# Fitting a nanobody to a PASTA domain

How does a binder grip a surface that mixes small hydrophobic patches with acidic side chains and exposed backbone? Polar groups that give up water need new partners, while nonpolar ones need a close fit. That is the problem posed by this PASTA domain-containing protein from Streptomyces seoulensis.

Target sequence: MDLIGGNAGRAVEQLGPGTEVTLKDVSGKGRSVGDPVEWKVCETRPGPNRQITGYPVVLGVVRVAESCG

Starting nanobody: QVQLQESGGGLVQPGGSLRLSCAASGLSISTYPMGWFRQAPGKEREFVAMIAGRTEYTDYADSVKGRFTISRDNGKNTVYLQMDSLKPEDTAVYYCAAARFPRILGTDPSNYGSWGQGTQVTVSS

Co-folded model of the target and the binder:
Amino acid sequence: MDLIGGNAGRAVEQLGPGTEVTLKDVSGKGRSVGDPVEWKVCETRPGPNRQITGYPVVLGVVRVAESCG
Amino acid sequence: QVQLQESGGGLVQPGGSLRLSCAASGLSISTYPMGWFRQAPGKEREFVAMIAGRTEYTDYADSVKGRFTISRDNGKNTVYLQMDSLKPEDTAVYYCAAARFPRILGTDPSNYGSWGQGTQVTVSS
């Protein structure tokens, strides 16, 4: 499952109910991430080609209108 | 309506212990991550500890690691903060908070949508 480029709210849904998630702004602007639906996934930890488990997943995000860079 | 009620604060000597409780109603702590924050006079509210709703994952501020333990009792819908080896620097109003979203973990106040009234902890001789 590749979450990069997608909406962060949708990404949390796709990871399933057993997976807990941390969202971090990776734009360099130091903003707090509130509602996931307003953000877009640029990075995942573990990486996009690794199986995501029930261990906390970190999503690096920017606002939906921003470029991942 | 979500309500969080803290208790267990008080005056304690340096090196002492306190256990804070946070009774939640209007949400399930087995679904929403829960956290403790604190605020000393003239300072910003700072993260202390959080516990995930669905797993036993926890995180702590560096300043309290090894001294504080967050836990929960899902049957009582109550979160606890065991505070050991207390220092004068731990003096603050302690707030219980519930995450804005299920499964979204965080250590920033903006990750939390419901807050208790706070309970005062004072550590002094």

Every structure and binding effect here is computed, not measured. Numbering runs sequentially along each chain, without an antibody numbering scheme. Substitutions are always in the nanobody, and each variant is compared with the baseline, the best design so far.

## 1. Positions 100 and 111

Problem: In the CDR3 loop, Arg100 rests against target Gly34 and Asn111 hydrogen-bonds to the backbone of target Val33. What does R100Y+N111Q do?

Solution: Predicted affinity holds about level, and the baseline stays. Gln111 keeps the bond while Tyr100 finds no lasting partner, suggesting the Gly34 contact matters little.

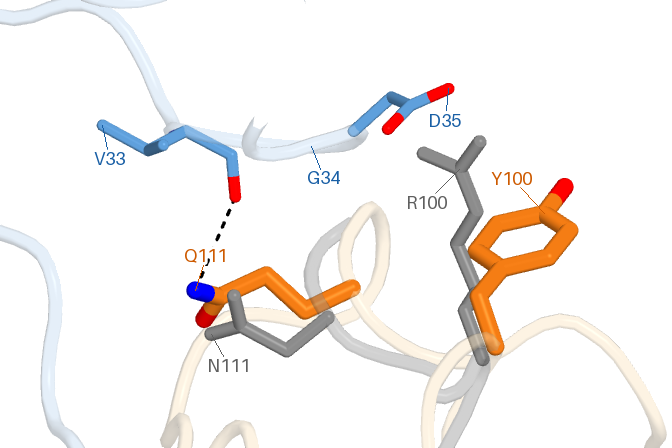
R100Y+N111Q near target Val33, Gly34 and Asp35, with old side chains gray, new ones orange and target residues blue. In every panel, a dashed line is a polar contact in that particular model; the discussion ignores those that don't recur across predictions.

## 2. Positions 103 and 110

Problem: Arg103 hydrogen-bonds to the target backbone at Val12, Gly16 and Thr19, and Ser110 bonds to target Ser32. How does R103F+S110H fare?

Solution: The modelled interaction gets weaker, with no reliable pose. Phenylalanine cannot donate arginine's side-chain hydrogen bonds, though either substitution could be responsible.

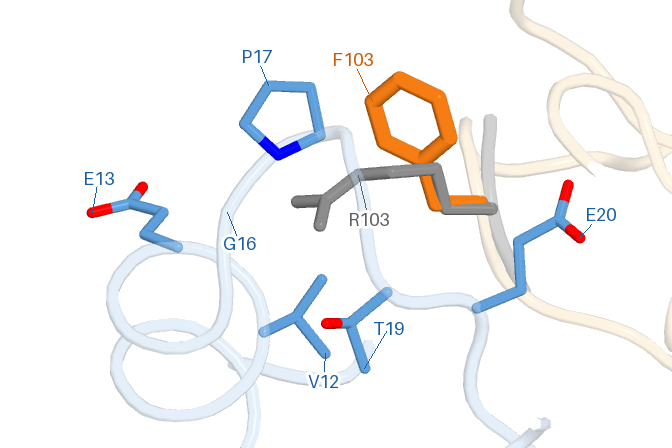
R103F beside target Val12, Gly16, Pro17, Thr19 and Glu20.

## 3. Positions 57 and 105

Problem: Tyr57 in CDR2 touches target Pro56, as does Leu105, which also lies against target Glu20 and Val21. What follows from Y57I+L105S?

Solution: Predicted affinity falls sharply, and the nanobody's placement is uncertain. Shrinking both side chains may strip nonpolar cover from Pro56.

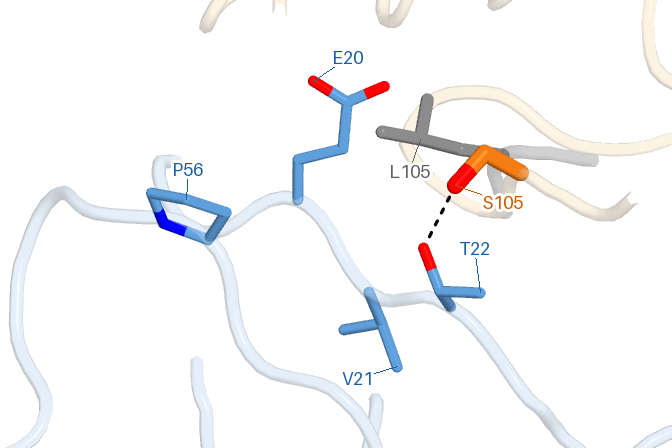
L105S beside target Glu20, Val21, Thr22 and Pro56.

## 4. Position 110

Problem: Ser110 hydrogen-bonds to target Ser32. What happens with S110E?

Solution: Predicted affinity rises, and this becomes the baseline. Glu110 leans against Ser32 without that bond, while Arg103 gains one to the backbone of target Pro17. The longer side chain may fit better, but the cause is unclear.

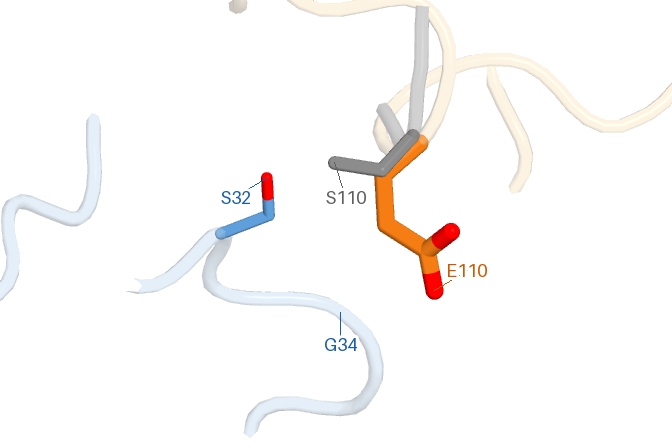
S110E near target Ser32 and Gly34.

## 5. Position 105

Problem: Leu105 nestles among target Glu20, Val21 and Pro56, pairing its backbone with Val21. How does L105F compare?

Solution: The modelled interaction gets weaker. Phe105 keeps those contacts and adds packing and a backbone hydrogen bond with target Thr22. Extra contact need not help: the rigid ring may suit this spot less well than leucine.

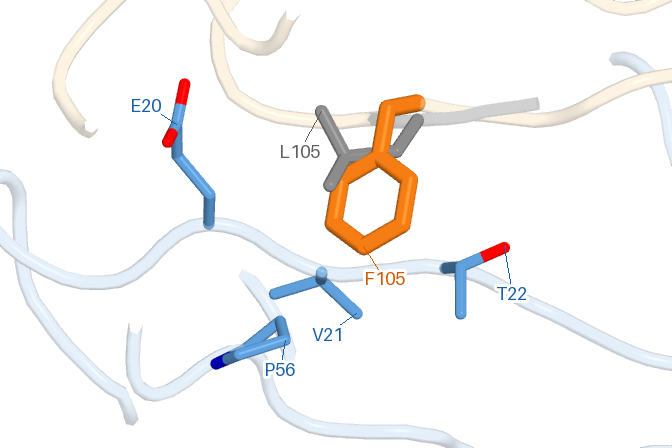
L105F among target Glu20, Val21, Thr22 and Pro56.

## 6. Positions 104 and 105

Problem: Ile104 touches target Val12 and Pro36, while Leu105 meets target Glu20, Val21 and Pro56. What comes of I104L+L105K?

Solution: Predicted affinity falls steeply, and no dependable pose emerges. A charge may be costly in leucine's largely nonpolar seat, although the altered branching at 104 could also contribute.

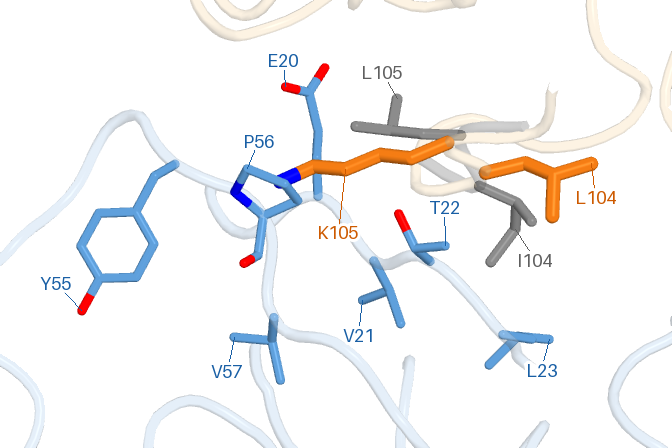
I104L+L105K laid onto the earlier design's pose, near target Glu20, Val21, Leu23 and Pro56.

## 7. Positions 52 and 111

Problem: Ala52 in CDR2 grazes target Glu20, and Asn111 bonds to the backbone of target Val33. Where does A52G+N111Q lead?

Solution: The modelled interaction gets stronger, and both substitutions join the baseline. Their contacts stay the same, while Ile104 trades target Val12 for Leu23. Glycine may let CDR2 settle differently, but neither substitution is tested alone.

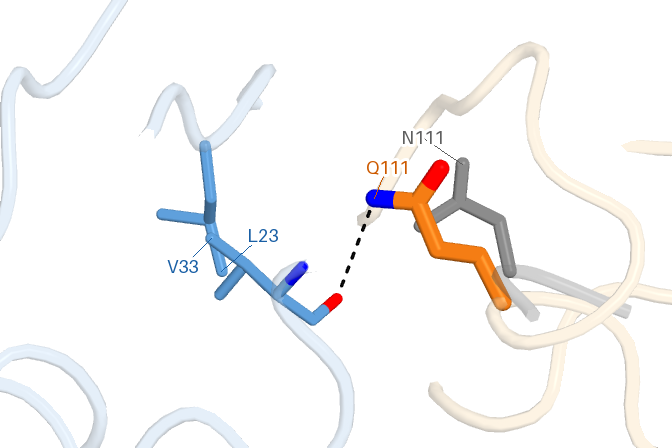
N111Q with target Leu23 and Val33.

## 8. Positions 54 and 101

Problem: Arg54 lies against target Glu20 and bonds to it through its own backbone, while Phe101 covers target Asp35 and Pro36. What does R54K+F101L change?

Solution: Predicted affinity is essentially unchanged, so neither is adopted. Lys54 keeps arginine's contacts and Leu101 retains only Pro36. Arg100 engages target Gly34, and Ile104 shifts from Pro36 to target Val12, so losses and gains may cancel.

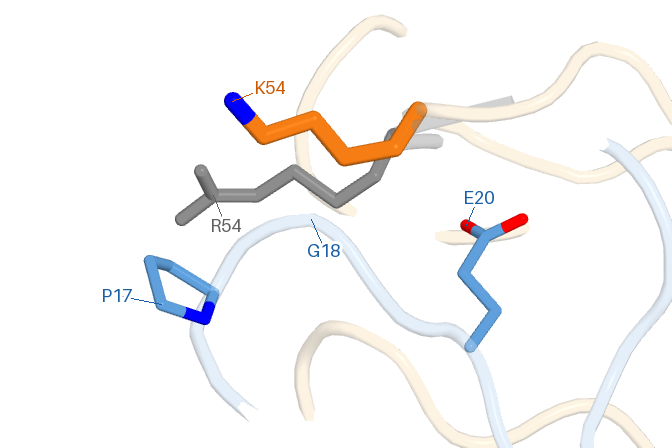
R54K near target Pro17, Gly18 and Glu20.

## 9. Position 108

Problem: Asp108 touches and hydrogen-bonds to target Ser32. What is the effect of D108P?

Solution: The modelled interaction gets weaker. Pro108 only brushes Ser32. Proline's side chain cannot accept the hydrogen bond and constrains the loop, either of which could explain the decline.

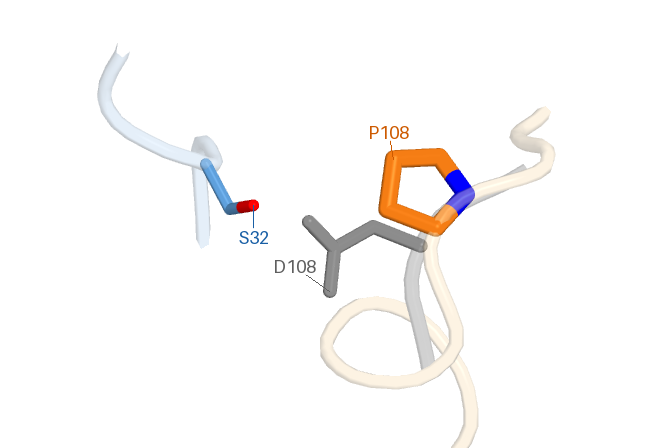
D108P beside target Ser32.

## 10. Positions 54 and 56

Problem: Arg54 meets target Glu20 through packing and a backbone bond, while Glu56 has no persistent target partner. How does R54V+E56D perform?

Solution: Predicted affinity rises, and the pair enters the baseline. Val54 preserves both contacts, so positive charge seems unnecessary there, and Asp56 remains unengaged. Ile104 and Leu105 regain target Val12 and Val21, respectively, while Thr55 loses target Gly54. Credit cannot be divided between the substitutions.

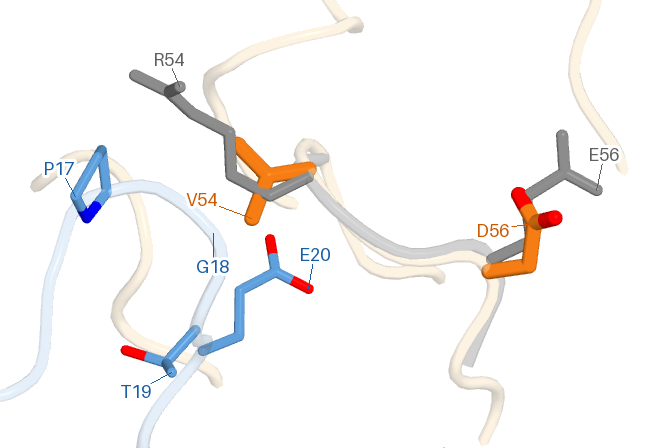
R54V+E56D near target Pro17, Gly18, Thr19 and Glu20.

## 11. Positions 53 and 57

Problem: The backbone of Gly53 bonds to target Glu20, and Tyr57 rests against target Pro56. What does G53R+Y57I bring?

Solution: The modelled interaction gets much weaker. Both contacts survive and Arg53 adds a bond to the backbone of target Pro17, but Thr55 and Arg103 lose their packing against Glu20. Crowding may be responsible, as may the loss of tyrosine's ring.

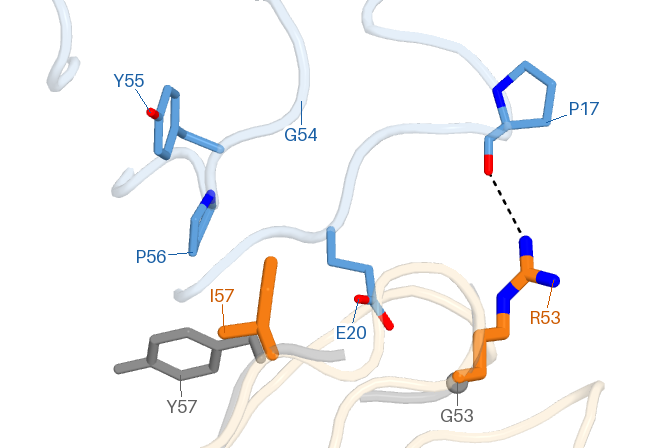
G53R+Y57I near target Pro17, Glu20, Tyr55 and Pro56.

## 12. Position 101

Problem: Phe101 lies across target Asp35 and Pro36. How does the ring exchange F101H turn out?

Solution: Predicted affinity falls. His101 touches the same residues, so the contacts alone give no explanation. A more polar ring is plausibly a poorer partner for proline.

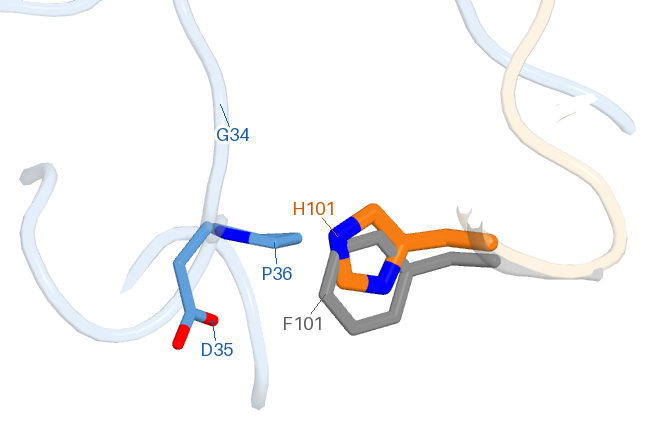
F101H beside target Gly34, Asp35 and Pro36.

## 13. Position 53

Problem: Gly53 bonds to target Glu20 through its backbone. What does G53K do beside this acid?

Solution: The modelled interaction gets weaker. Lys53 keeps the backbone bond but forms no salt bridge. Despite new contacts elsewhere in CDR2, Thr55 loses its packing against Glu20, as in the Arg53 variant, and Leu105 loses its packing against target Val21. Long side chains seem to disturb the fit here.

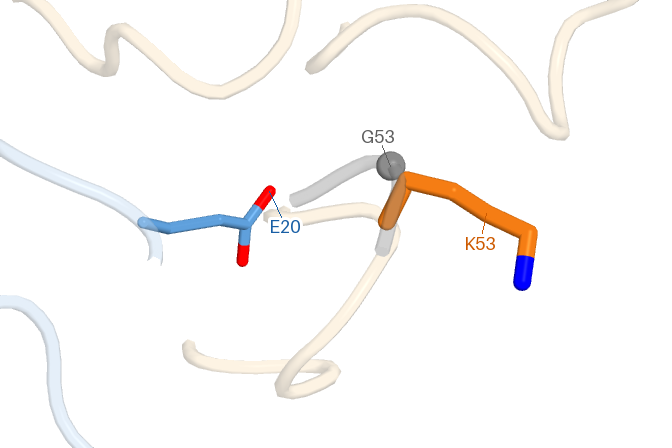
G53K beside target Glu20.

## 14. Position 101

Problem: Phe101 contacts target Pro36 and the acidic Asp35. What results from F101K?

Solution: Predicted affinity falls. Lys101 touches only Pro36, without pairing with Asp35. Since leucine is tolerated alongside R54K, while histidine and lysine each fare worse, hydrophobic character probably matters most.

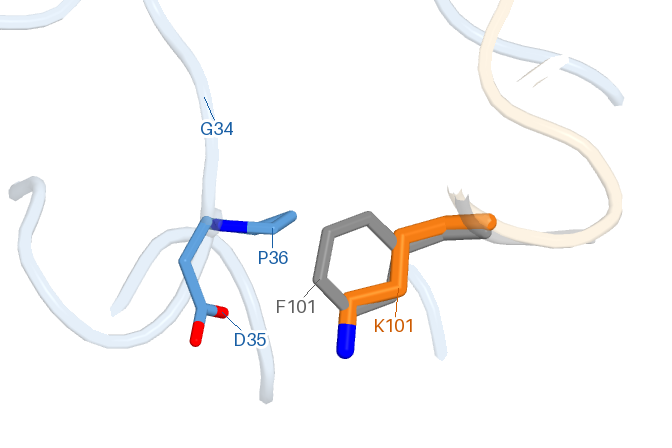
F101K near target Gly34, Asp35 and Pro36.

## 15. Position 103

Problem: Arg103 bonds to the target backbone at Val12, Gly16 and Thr19, and lies against target Val12, Pro17 and Glu20. What happens with R103I?

Solution: Predicted affinity falls dramatically. Ile103 retains the packing and the backbone pairing with target Val21, but the side-chain hydrogen bonds vanish. This likely leaves target carbonyls covered without a donor.

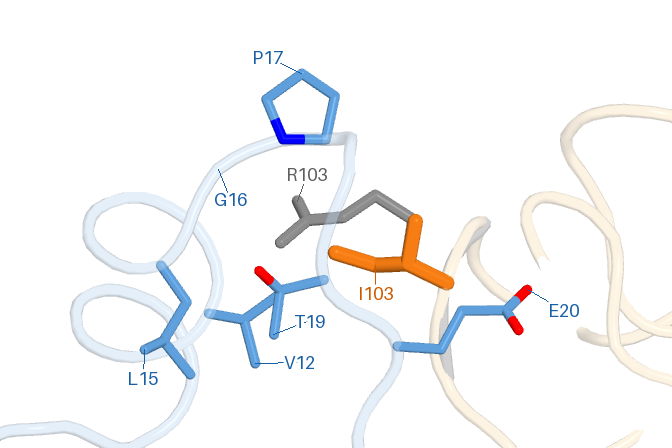
R103I among target Val12, Gly16, Pro17, Thr19 and Glu20.

## 16. Positions 33 and 103

Problem: Pro33 in CDR1 lightly touches target Glu20, while Arg103 bonds to the target backbone nearby. How does P33R+R103H fare?

Solution: The modelled interaction gets far weaker, with no trustworthy pose. Histidine lacks arginine's reach, and Arg33 may crowd the interface, but their effects cannot be separated.

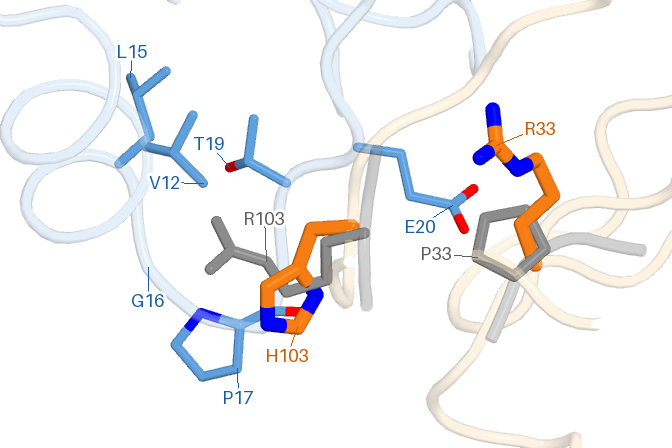
P33R+R103H near target Val12, Gly16, Thr19 and Glu20.

## 17. Position 103

Problem: Arg103 donates hydrogen bonds to target Val12, Gly16 and Thr19. What does R103N make of this site?

Solution: Predicted affinity falls, though less than with isoleucine. Asn103 bonds to the target backbone at Gly16, Pro17 and Thr19 but loses Val12, and Glu110 leaves target Ser32. A short donor apparently does only part of arginine's job.

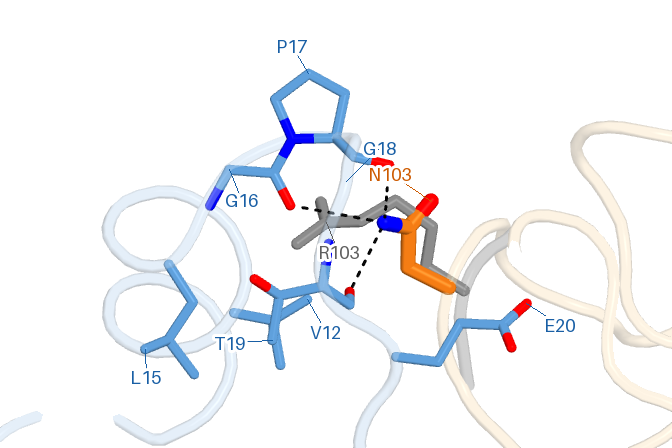
R103N among target Val12, Gly16, Pro17, Thr19 and Glu20.

## What this target wants

The best design is variant 10, carrying A52G+R54V+E56D+S110E+N111Q. Its interface is confidently modelled, and its predicted affinity is far above that of the starting nanobody.

Final sequence: QVQLQESGGGLVQPGGSLRLSCAASGLSISTYPMGWFRQAPGKEREFVAMIGGVTDYTDYADSVKGRFTISRDNGKNTVYLQMDSLKPEDTAVYYCAAARFPRILGTDPEQYGSWGQGTQVTVSS

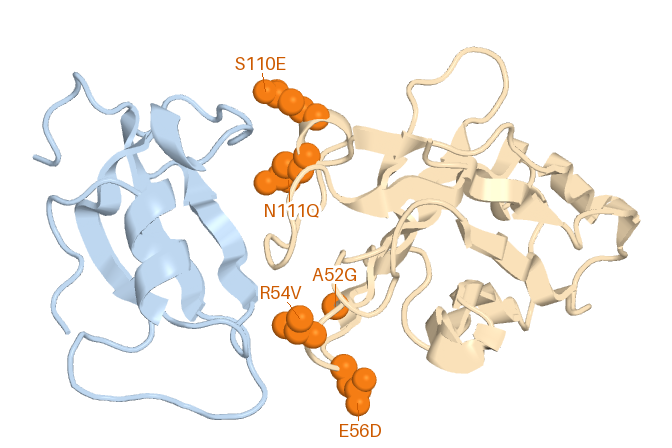
The final complex, with the target pale blue, the nanobody pale orange and side chains that differ from the start as orange spheres.

In CDR3, the predictions favor arginine at 103, a long donor that reaches the target backbone at Val12, Gly16 and Thr19. Around it they favor hydrophobic residues: Phe101 over target Pro36, Ile104 against target Val12 and Pro36, and Leu105 against target Val21 and Pro56. The backbones of 103 and 105 pair with Val21. Farther along, Asp108 bonds to target Ser32, Glu110 rests against it, and Gln111 bonds to the backbone of target Val33.

In CDR2, the preferred arrangement holds target Glu20 with the backbones of Gly53, Val54 and Thr55 plus the threonine hydroxyl, while Tyr57 covers target Pro56.

The predictions argue against replacing Arg103, putting polar residues at 101, moving away from leucine at 105, or placing proline at 108. Nearby target acids are not reason enough to add positive charge: lysine at either 53 or 101 lowers predicted affinity.